Client: The target is the co-chaperone HscB C-terminal oligomerisation domain-containing protein from Guyparkeria sp. SCN-R1.

Target sequence: MRDDVKEFKARIGMARAAQSGPPEDELRARIESDPTDCEAREALAAKLAIRNDIEGALEQNYQIMLRDRSYNEDAGRRGLIDLFEMLGDSHPLTRQYRRKMFGLLH

Starting minibinder: PPSSLERAARELLRQRGPEEVSDEALDFLLRIAGVRARRAGRSRARRFRRARRAARSREELYRVAERFLLEDD

Co-folded model of the target and the binder:
């Protein structure tokens, strides 16, 4: 086994984890303190999507739109669209969140 | 501009090998890879579906996601 390769990969992984932002429980605490913290909501939505909590990811992106529609070049709207495409147009969650999104825009 | 989901998927692939991602993360990677392939056009979408169907192991599925998320077409 090559210990230097294993150690190198571990160092890269640790640096990447630090650069990928705070852990989920910290993001949730930030949002609880400040519900308008859209940076935290965006990061949380990605973590939820990675662990297949698609409804949670949808809700965070919806909350970004609700609280700051233009945040980070319409990140909330763009995140919802990505998730809809992942789920498909017929999926109940896609239909539900399109209705919620439409309500914000009109 | 690439979405935060696409950026997160690419970063995950660069940080983790096939043994280091959960089944849920692998499914996420494949779903985003499919979205990106469809947006690139019918030819790339078809190649993605073929590659996914041909994969016979978790590691091969990871390599499909890696190919379609990290390599430009």
């Amino acid at each position: 086994m090559r210990d230097d390769v294993k150690e190198f990969k571990a160092r890269i992984g640790m640096a990447r984890a630090a650069q990928s932002g705070p852990p989920e429980d910290e993001l949730r605490a930030r949002i609880e303190s400040d519900p308008t913290d859209c940076e935290a909501r965006e990061a949380l939505a990605a973590k939820l999507a990675i662990r297949n909590d698609i409804e949670g990811a949808l809700e965070q992106n919806y909350q970004i739109m609700l609280r700051d529609r233009s945040y980070n070049e319409d990140a909330g709207r763009r995140g919802l669209i990505d998730l809809f495409e992942m789920l498909g147009d017929s999926h109940p969650l896609t239909r539900q969140y399109r209705r919620k999104m439409f309500g914000l825009l009109h | 501009p690439p979405s935060s989901l696409e950026r997160a998927a690419r970063e995950l692939l660069r940080q983790r090998g096939p043994e280091e991602v959960s089944d849920e993360a692998l499914d996420f990677l494949l779903r985003i890879a499919g979205v990106r392939a469809r947006r690139a056009g019918r030819s790339r979408a078809r190649r993605f579906r073929r590659a996914r169907r041909a994969a016979r192991s978790r590691e091969e599925l990871y390599r499909v996601a890696e190919r379609f998320l990290l390599e430009d077409d």

Consultant: Every structure and binding effect here is computed, not measured.

Client: If I introduce Ser4→Val + Arg31→Leu into the binder, does predicted binding go down?

Consultant: Yes, it drops sharply. In the starting binder, Ser4 in helix 1 rests against the target's Glu42, and Arg31 in helix 2 against its Met86. The mutant has no reliable docked arrangement, and either change could be responsible.

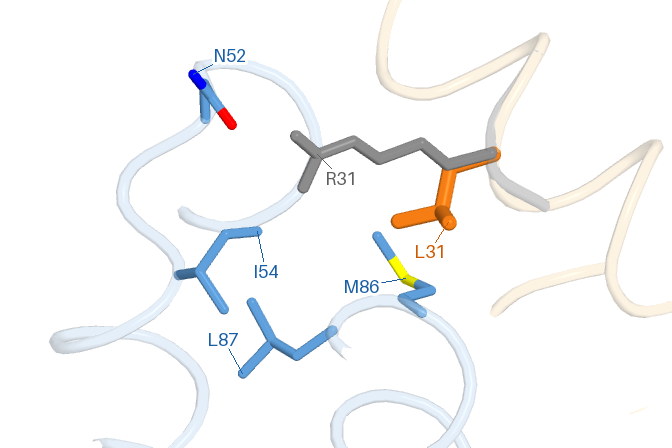
Arg31→Leu overlaid on the earlier pose near the target's Ile54 and Met86, with the old side chain gray, the new one orange and target residues blue. Throughout, dashed lines are the polar contacts of just the one model drawn; the text follows the consensus of the predictions, so the two can differ.

Client: Is Leu5→Ala + Phe28→Leu predicted to improve on the incumbent, our best design so far?

Consultant: No, it is a large step backward. Leu5 sits against the target's Ala46 and Leu83, and Phe28 against its Ala49 and Ile50. Both side chains shrink, probably leaving greasy surface poorly covered, and no dependable pose remains.

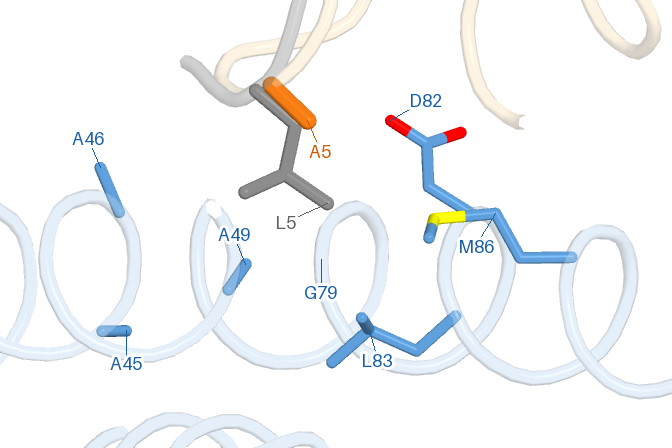
Leu5→Ala overlaid on the earlier pose near the target's Ala46 and Leu83.

Client: Does Ala8→Glu + Arg31→Leu render the binder less effective in the predictions?

Consultant: Yes, much less, with no trustworthy pose. Ala8 grazes the target's Ala46 and Ile50, nonpolar surroundings that may reject a charge. But Arg31→Leu appears in both this mutant and the first, so it could be the culprit.

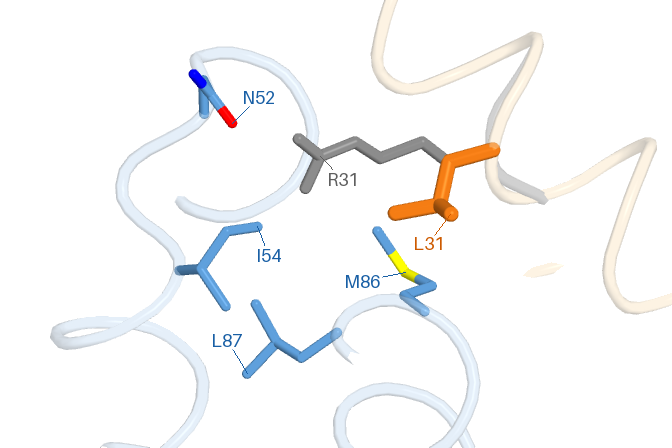
Arg31→Leu overlaid on the earlier pose near the target's Asn52 and Met86.

Client: With Ile32→Ser, does predicted binding go down?

Consultant: No, it holds about steady. Ile32 in helix 2 leans on the target's Met86, while the smaller, polar serine only brushes it. That contact seems dispensable, but the incumbent stays.

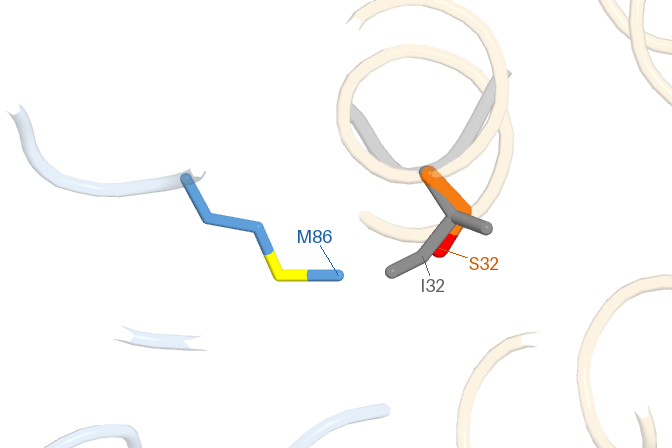
Ile32→Ser beside the target's Met86.

Client: Is Val35→Ala predicted to be an improvement?

Consultant: No, a step backward. One helical turn further along, Val35 fits against the target's Glu85 and Met86. With alanine the docking becomes uncertain, suggesting that valine's two extra methyl groups supply useful packing.

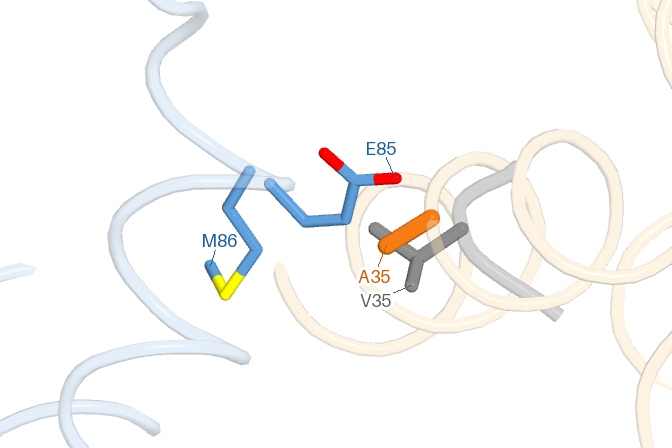
Val35→Ala beside the target's Glu85 and Met86.

Client: Does Arg56→Gly + Leu61→Lys make for a less effective binder?

Consultant: No, it is predicted to be more effective, and becomes the incumbent. Neither position, 56 in a loop or 61 in helix 4, touches the target consistently before or after. Contacts don't explain the gain, though an effect on the binder's own fold is possible.

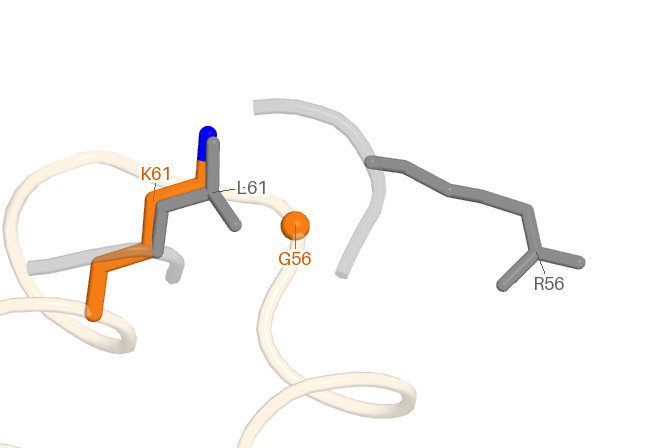
Arg56→Gly + Leu61→Lys, with no target residue close enough to draw.

Client: If I add Gln15→Glu to that, does predicted binding fall?

Consultant: No, it stays roughly level, so the incumbent stands. Gln15 in helix 1 lies against the target's Ala17, whereas glutamate only skims its Arg16 and Gln19. The new negative charge brings no evident benefit.

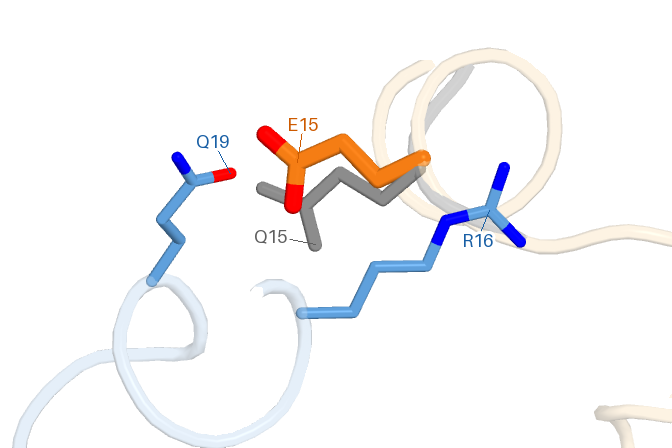
Gln15→Glu near the target's Arg16 and Gln19, with the old binder overlaid on the new pose.

Client: Is Gln15→Ser + Phe28→Tyr predicted to beat the incumbent?

Consultant: No, it falls behind. Position 15 shifts from the target's Ala17 to its Ala15. Tyr28 retains the target's Ala49 and Ile50 and adds Met86, while the binder's Leu5 picks up the target's Asp82. Added contacts need not help: tyrosine's hydroxyl may suit this nonpolar patch poorly, though serine could also be responsible.

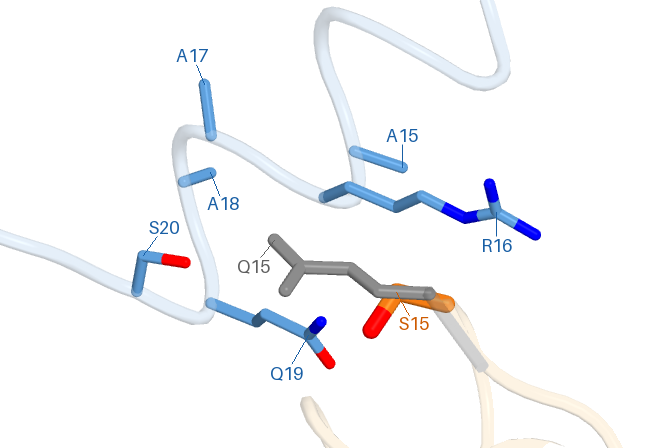
Gln15→Ser near the target's Ala15 and Ala17.

Client: Does Ser3→Glu + Ser4→Glu weaken the binder?

Consultant: Yes, greatly in the prediction, and no clear pose emerges. Ser3, just before helix 1, hydrogen-bonds to the target's Asp82, and Ser4 touches its Glu42. Placing two acids opposite two acids probably causes repulsion and forfeits that bond.

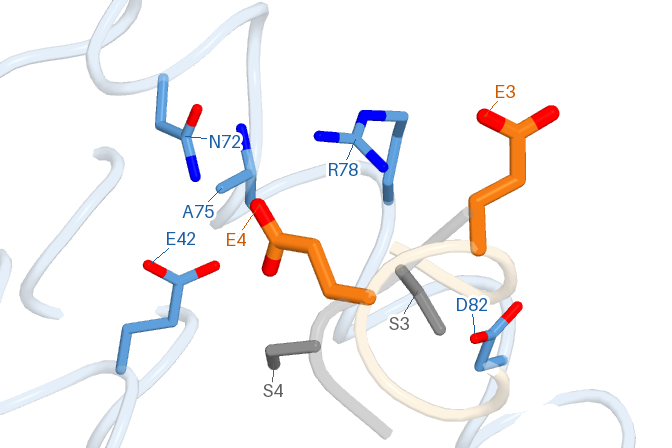
Ser3→Glu + Ser4→Glu overlaid on the earlier pose near the target's Glu42 and Asp82.

Client: If I introduce Phe28→Tyr + Arg39→Leu, does predicted binding go down?

Consultant: Yes, steeply, leaving no credible pose. Arg39 in helix 2 forms salt bridges with the target's Asp82 and Glu85, which uncharged leucine cannot do. Tyrosine also brings its hydroxyl back toward the target's Ala49 and Ile50, so both may contribute.

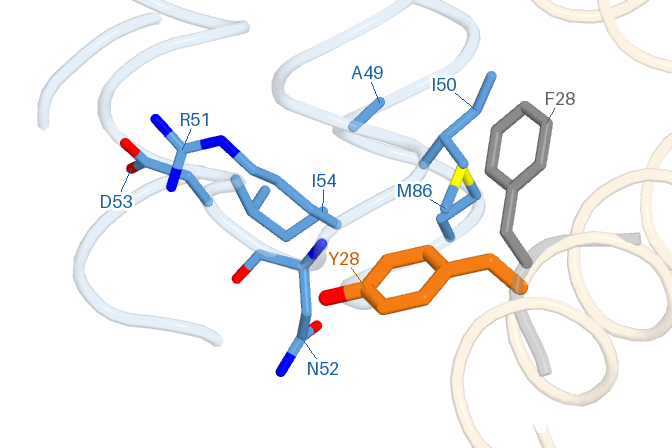
Phe28→Tyr overlaid on the earlier pose near the target's Ala49, Ile50 and Met86.

Client: Is Phe28→Leu + Arg38→Val a predicted improvement?

Consultant: No, a major setback, without a settled pose. The mutant gives up both the aromatic ring on the target's Ala49 and Ile50 and Arg38's salt bridge to the target's Glu85. Their costs can't be separated.

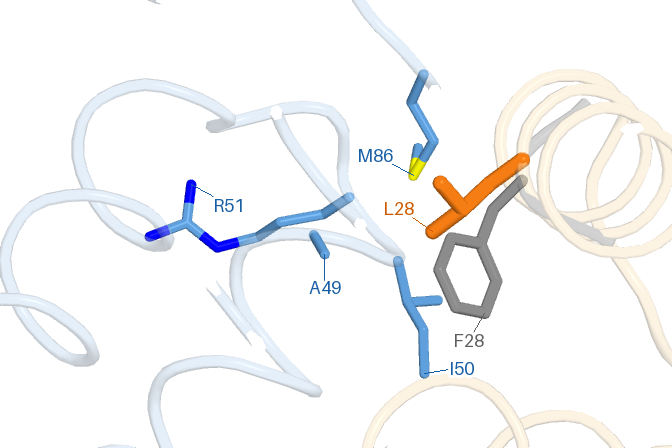
Phe28→Leu overlaid on the earlier pose near the target's Ala49 and Ile50.

Client: Does Ala8→Ser + Glu24→Arg render the binder less effective?

Consultant: Yes, far less in the prediction, and its placement is uncertain. Glu24 in helix 2 lies against the target's Arg51, so arginine there may be repelled. Serine at 8 also puts a polar group near the target's Ala46 and Ile50.

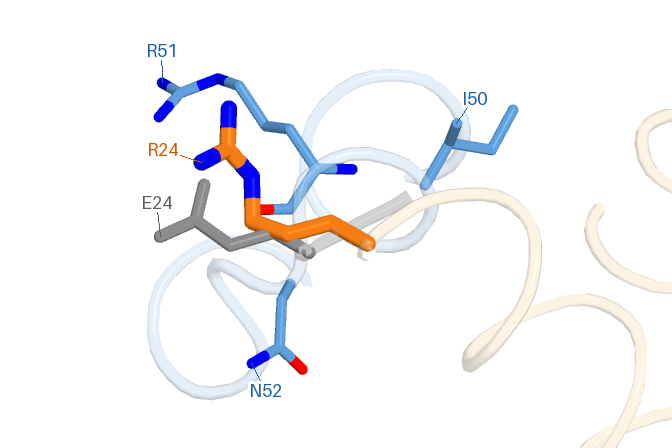
Glu24→Arg near the target's Arg51 and Asn52.

Client: With Ala25→Lys + Arg39→Leu, does predicted binding drop?

Consultant: Yes, it drops. Lys25 presses on the target's Ile50, which Ala25 only grazes in the incumbent. Leu39 hardly reaches the target's Asp82 and Glu85. The lost salt bridges are a plausible cause, although lysine's bulk may matter too.

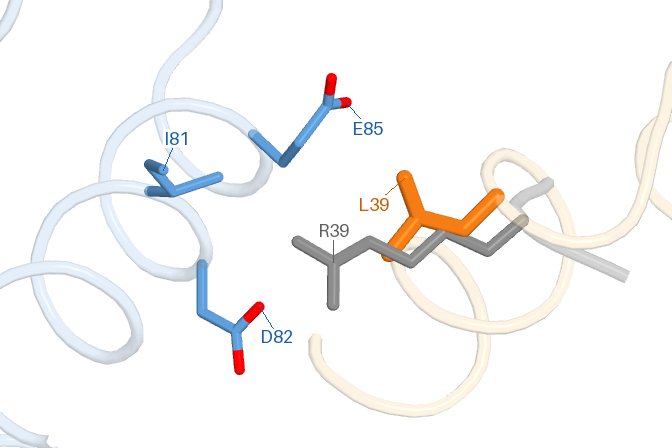
Arg39→Leu near the target's Asp82 and Glu85.

Client: Is Glu24→Leu predicted to improve on the incumbent?

Consultant: No, they are roughly equal, and the incumbent stays. Leucine rests on the target's Arg51 just as glutamate does, so a negative charge seems unnecessary here.

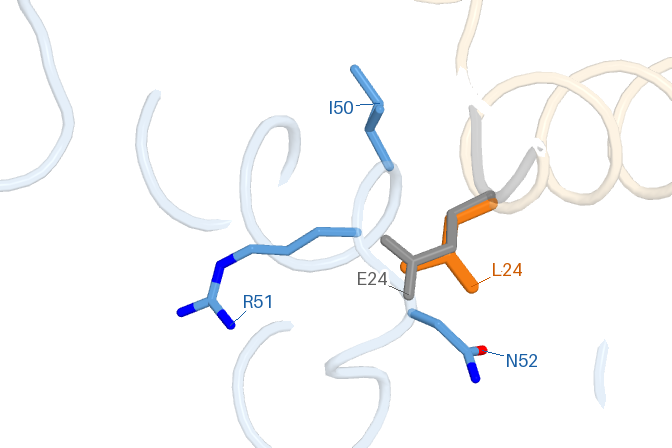
Glu24→Leu beside the target's Arg51.

Client: Does Leu5→Arg make the binder less effective?

Consultant: Yes, it is predicted to be far less effective, with no convincing pose. Leucine nestles against the target's Ala46 and Leu83, and burying a charge there is probably costly, even with the target's Asp82 nearby.

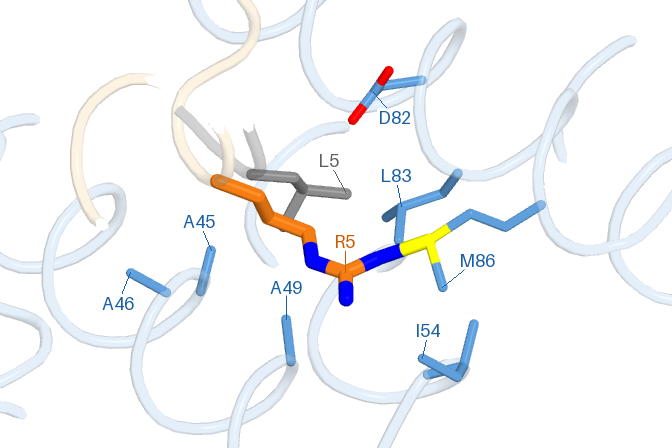
Leu5→Arg overlaid on the earlier pose near the target's Ala46, Asp82 and Leu83.

Client: If I introduce Leu5→Phe, does predicted binding go down?

Consultant: No, it rises substantially, making this the incumbent. Phenylalanine keeps the target's Ala46 and Leu83 and also reaches its Ala45, Ala49, Gly79 and Asp82. Small target residues apparently leave a hollow that the ring fills better than leucine. The binder's Ala25 also regains a backbone-to-backbone hydrogen bond with the target's Ile50, present in the starting design.

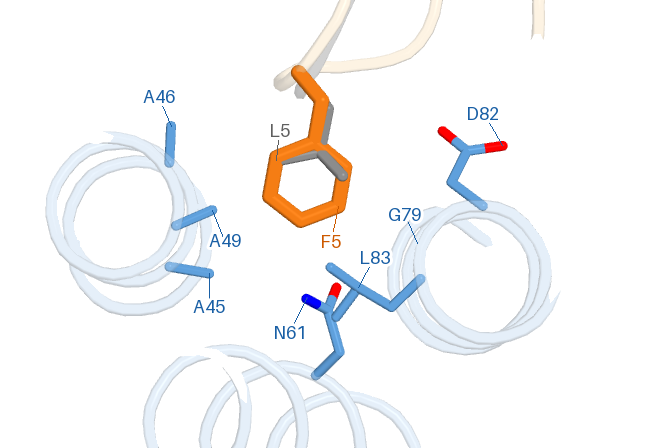
Leu5→Phe among the target's Ala45, Ala46, Ala49, Gly79, Asp82 and Leu83.

Client: Is Ala25→Val predicted to improve on this incumbent?

Consultant: No, it is a big step backward. The backbone bond to the target's Ile50 disappears and valine scarcely touches that residue, although the binder's Gln15 now meets the target's Met14. The branched side chain may keep the backbones apart.

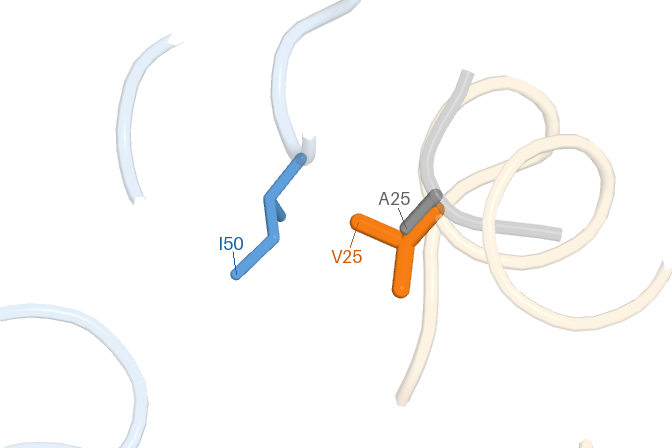
Ala25→Val beside the target's Ile50.

Client: Does Ala25→Pro + Arg39→Lys render the binder less effective?

Consultant: Yes, less effective in the prediction. Proline contacts the target's Ile50 but loses the backbone bond, and it has no amide hydrogen to donate. Lys39 bridges to the target's Asp82 alone, whereas arginine's broader tip also engages Glu85. Either loss could matter.

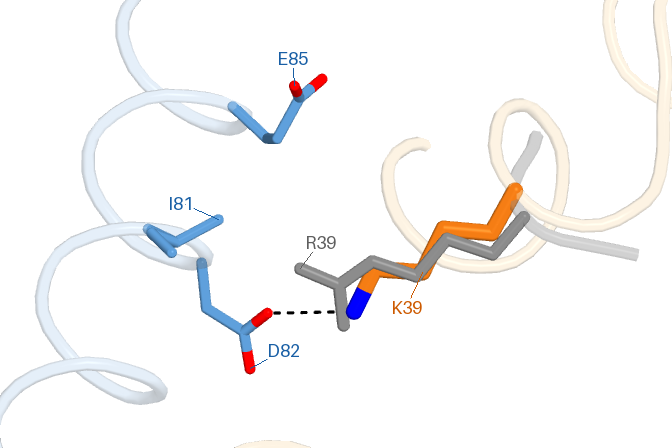
Arg39→Lys near the target's Asp82 and Glu85.

Client: If I introduce Gln15→Phe + Arg16→Asn, does predicted binding go down?

Consultant: No, it goes up, and both changes are kept. In the incumbent, Gln15 only skims the target's Ala18, Gln19 and Ser20, but phenylalanine settles against its Ile12 and Arg16. The binder's loop residue 16 loses a faint touch on the target's Gln19, and the binder's Leu12 gains the target's Ile50. Extra nonpolar packing is a plausible explanation, but neither change is tested alone.

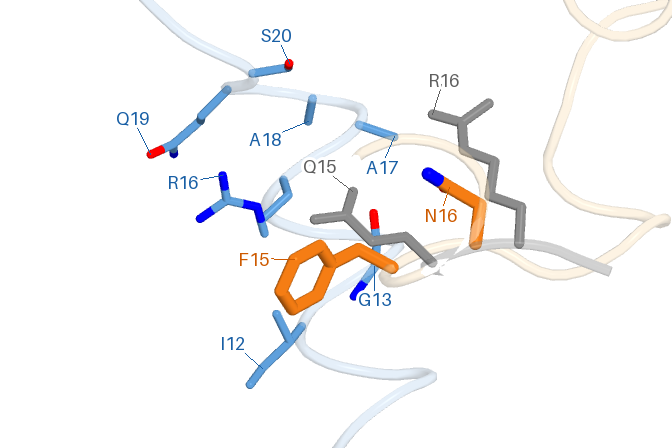
Gln15→Phe + Arg16→Asn near the target's Ile12, Arg16 and Gln19.

Client: Which design is best overall?

Consultant: That last mutant, which carries Leu5→Phe + Gln15→Phe + Arg16→Asn + Arg56→Gly + Leu61→Lys. It is predicted to bind far better than the starting design, with a confidently modelled interface.

Final sequence: PPSSFERAARELLRFNGPEEVSDEALDFLLRIAGVRARRAGRSRARRFRRARRAAGSREEKYRVAERFLLEDD

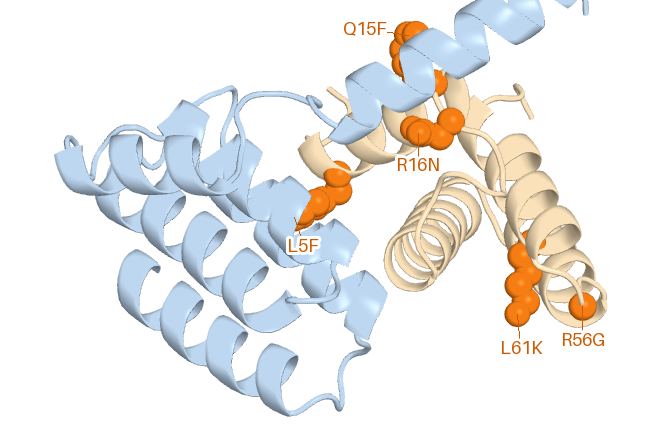
The final complex, with the target pale blue, the binder pale orange and side chains that differ from the start as orange spheres.

Client: What does this target want from a binder?

Consultant: The predictions favor a nonpolar center bordered by polar contacts. The clearest gain is phenylalanine at binder position 5, in the hollow around the target's Ala46 and Leu83. The binder's Phe28 and Leu12 cover the target's Ile50, Val35 packs against its Glu85 and Met86, and Phe15 extends the interface to its Ile12 and Arg16. Position 25 does best as a small alanine, permitting the backbone bond to the target's Ile50.

The target's acids appear to suit serines at binder positions 3 and 4 and arginines at 7, 38 and 39, with Arg7 bridging to Glu42 and Arg39 to Asp82 and Glu85. Position 24 tolerates leucine, and 32 tolerates serine.

The predictions argue against arginine at 5, valine at 25 and trimming Val35. From paired changes, and so less certainly, they also disfavor acids at 3 and 4, polar groups at 8, a positive charge at 24, and replacing Phe28, Arg31, Arg38 or Arg39.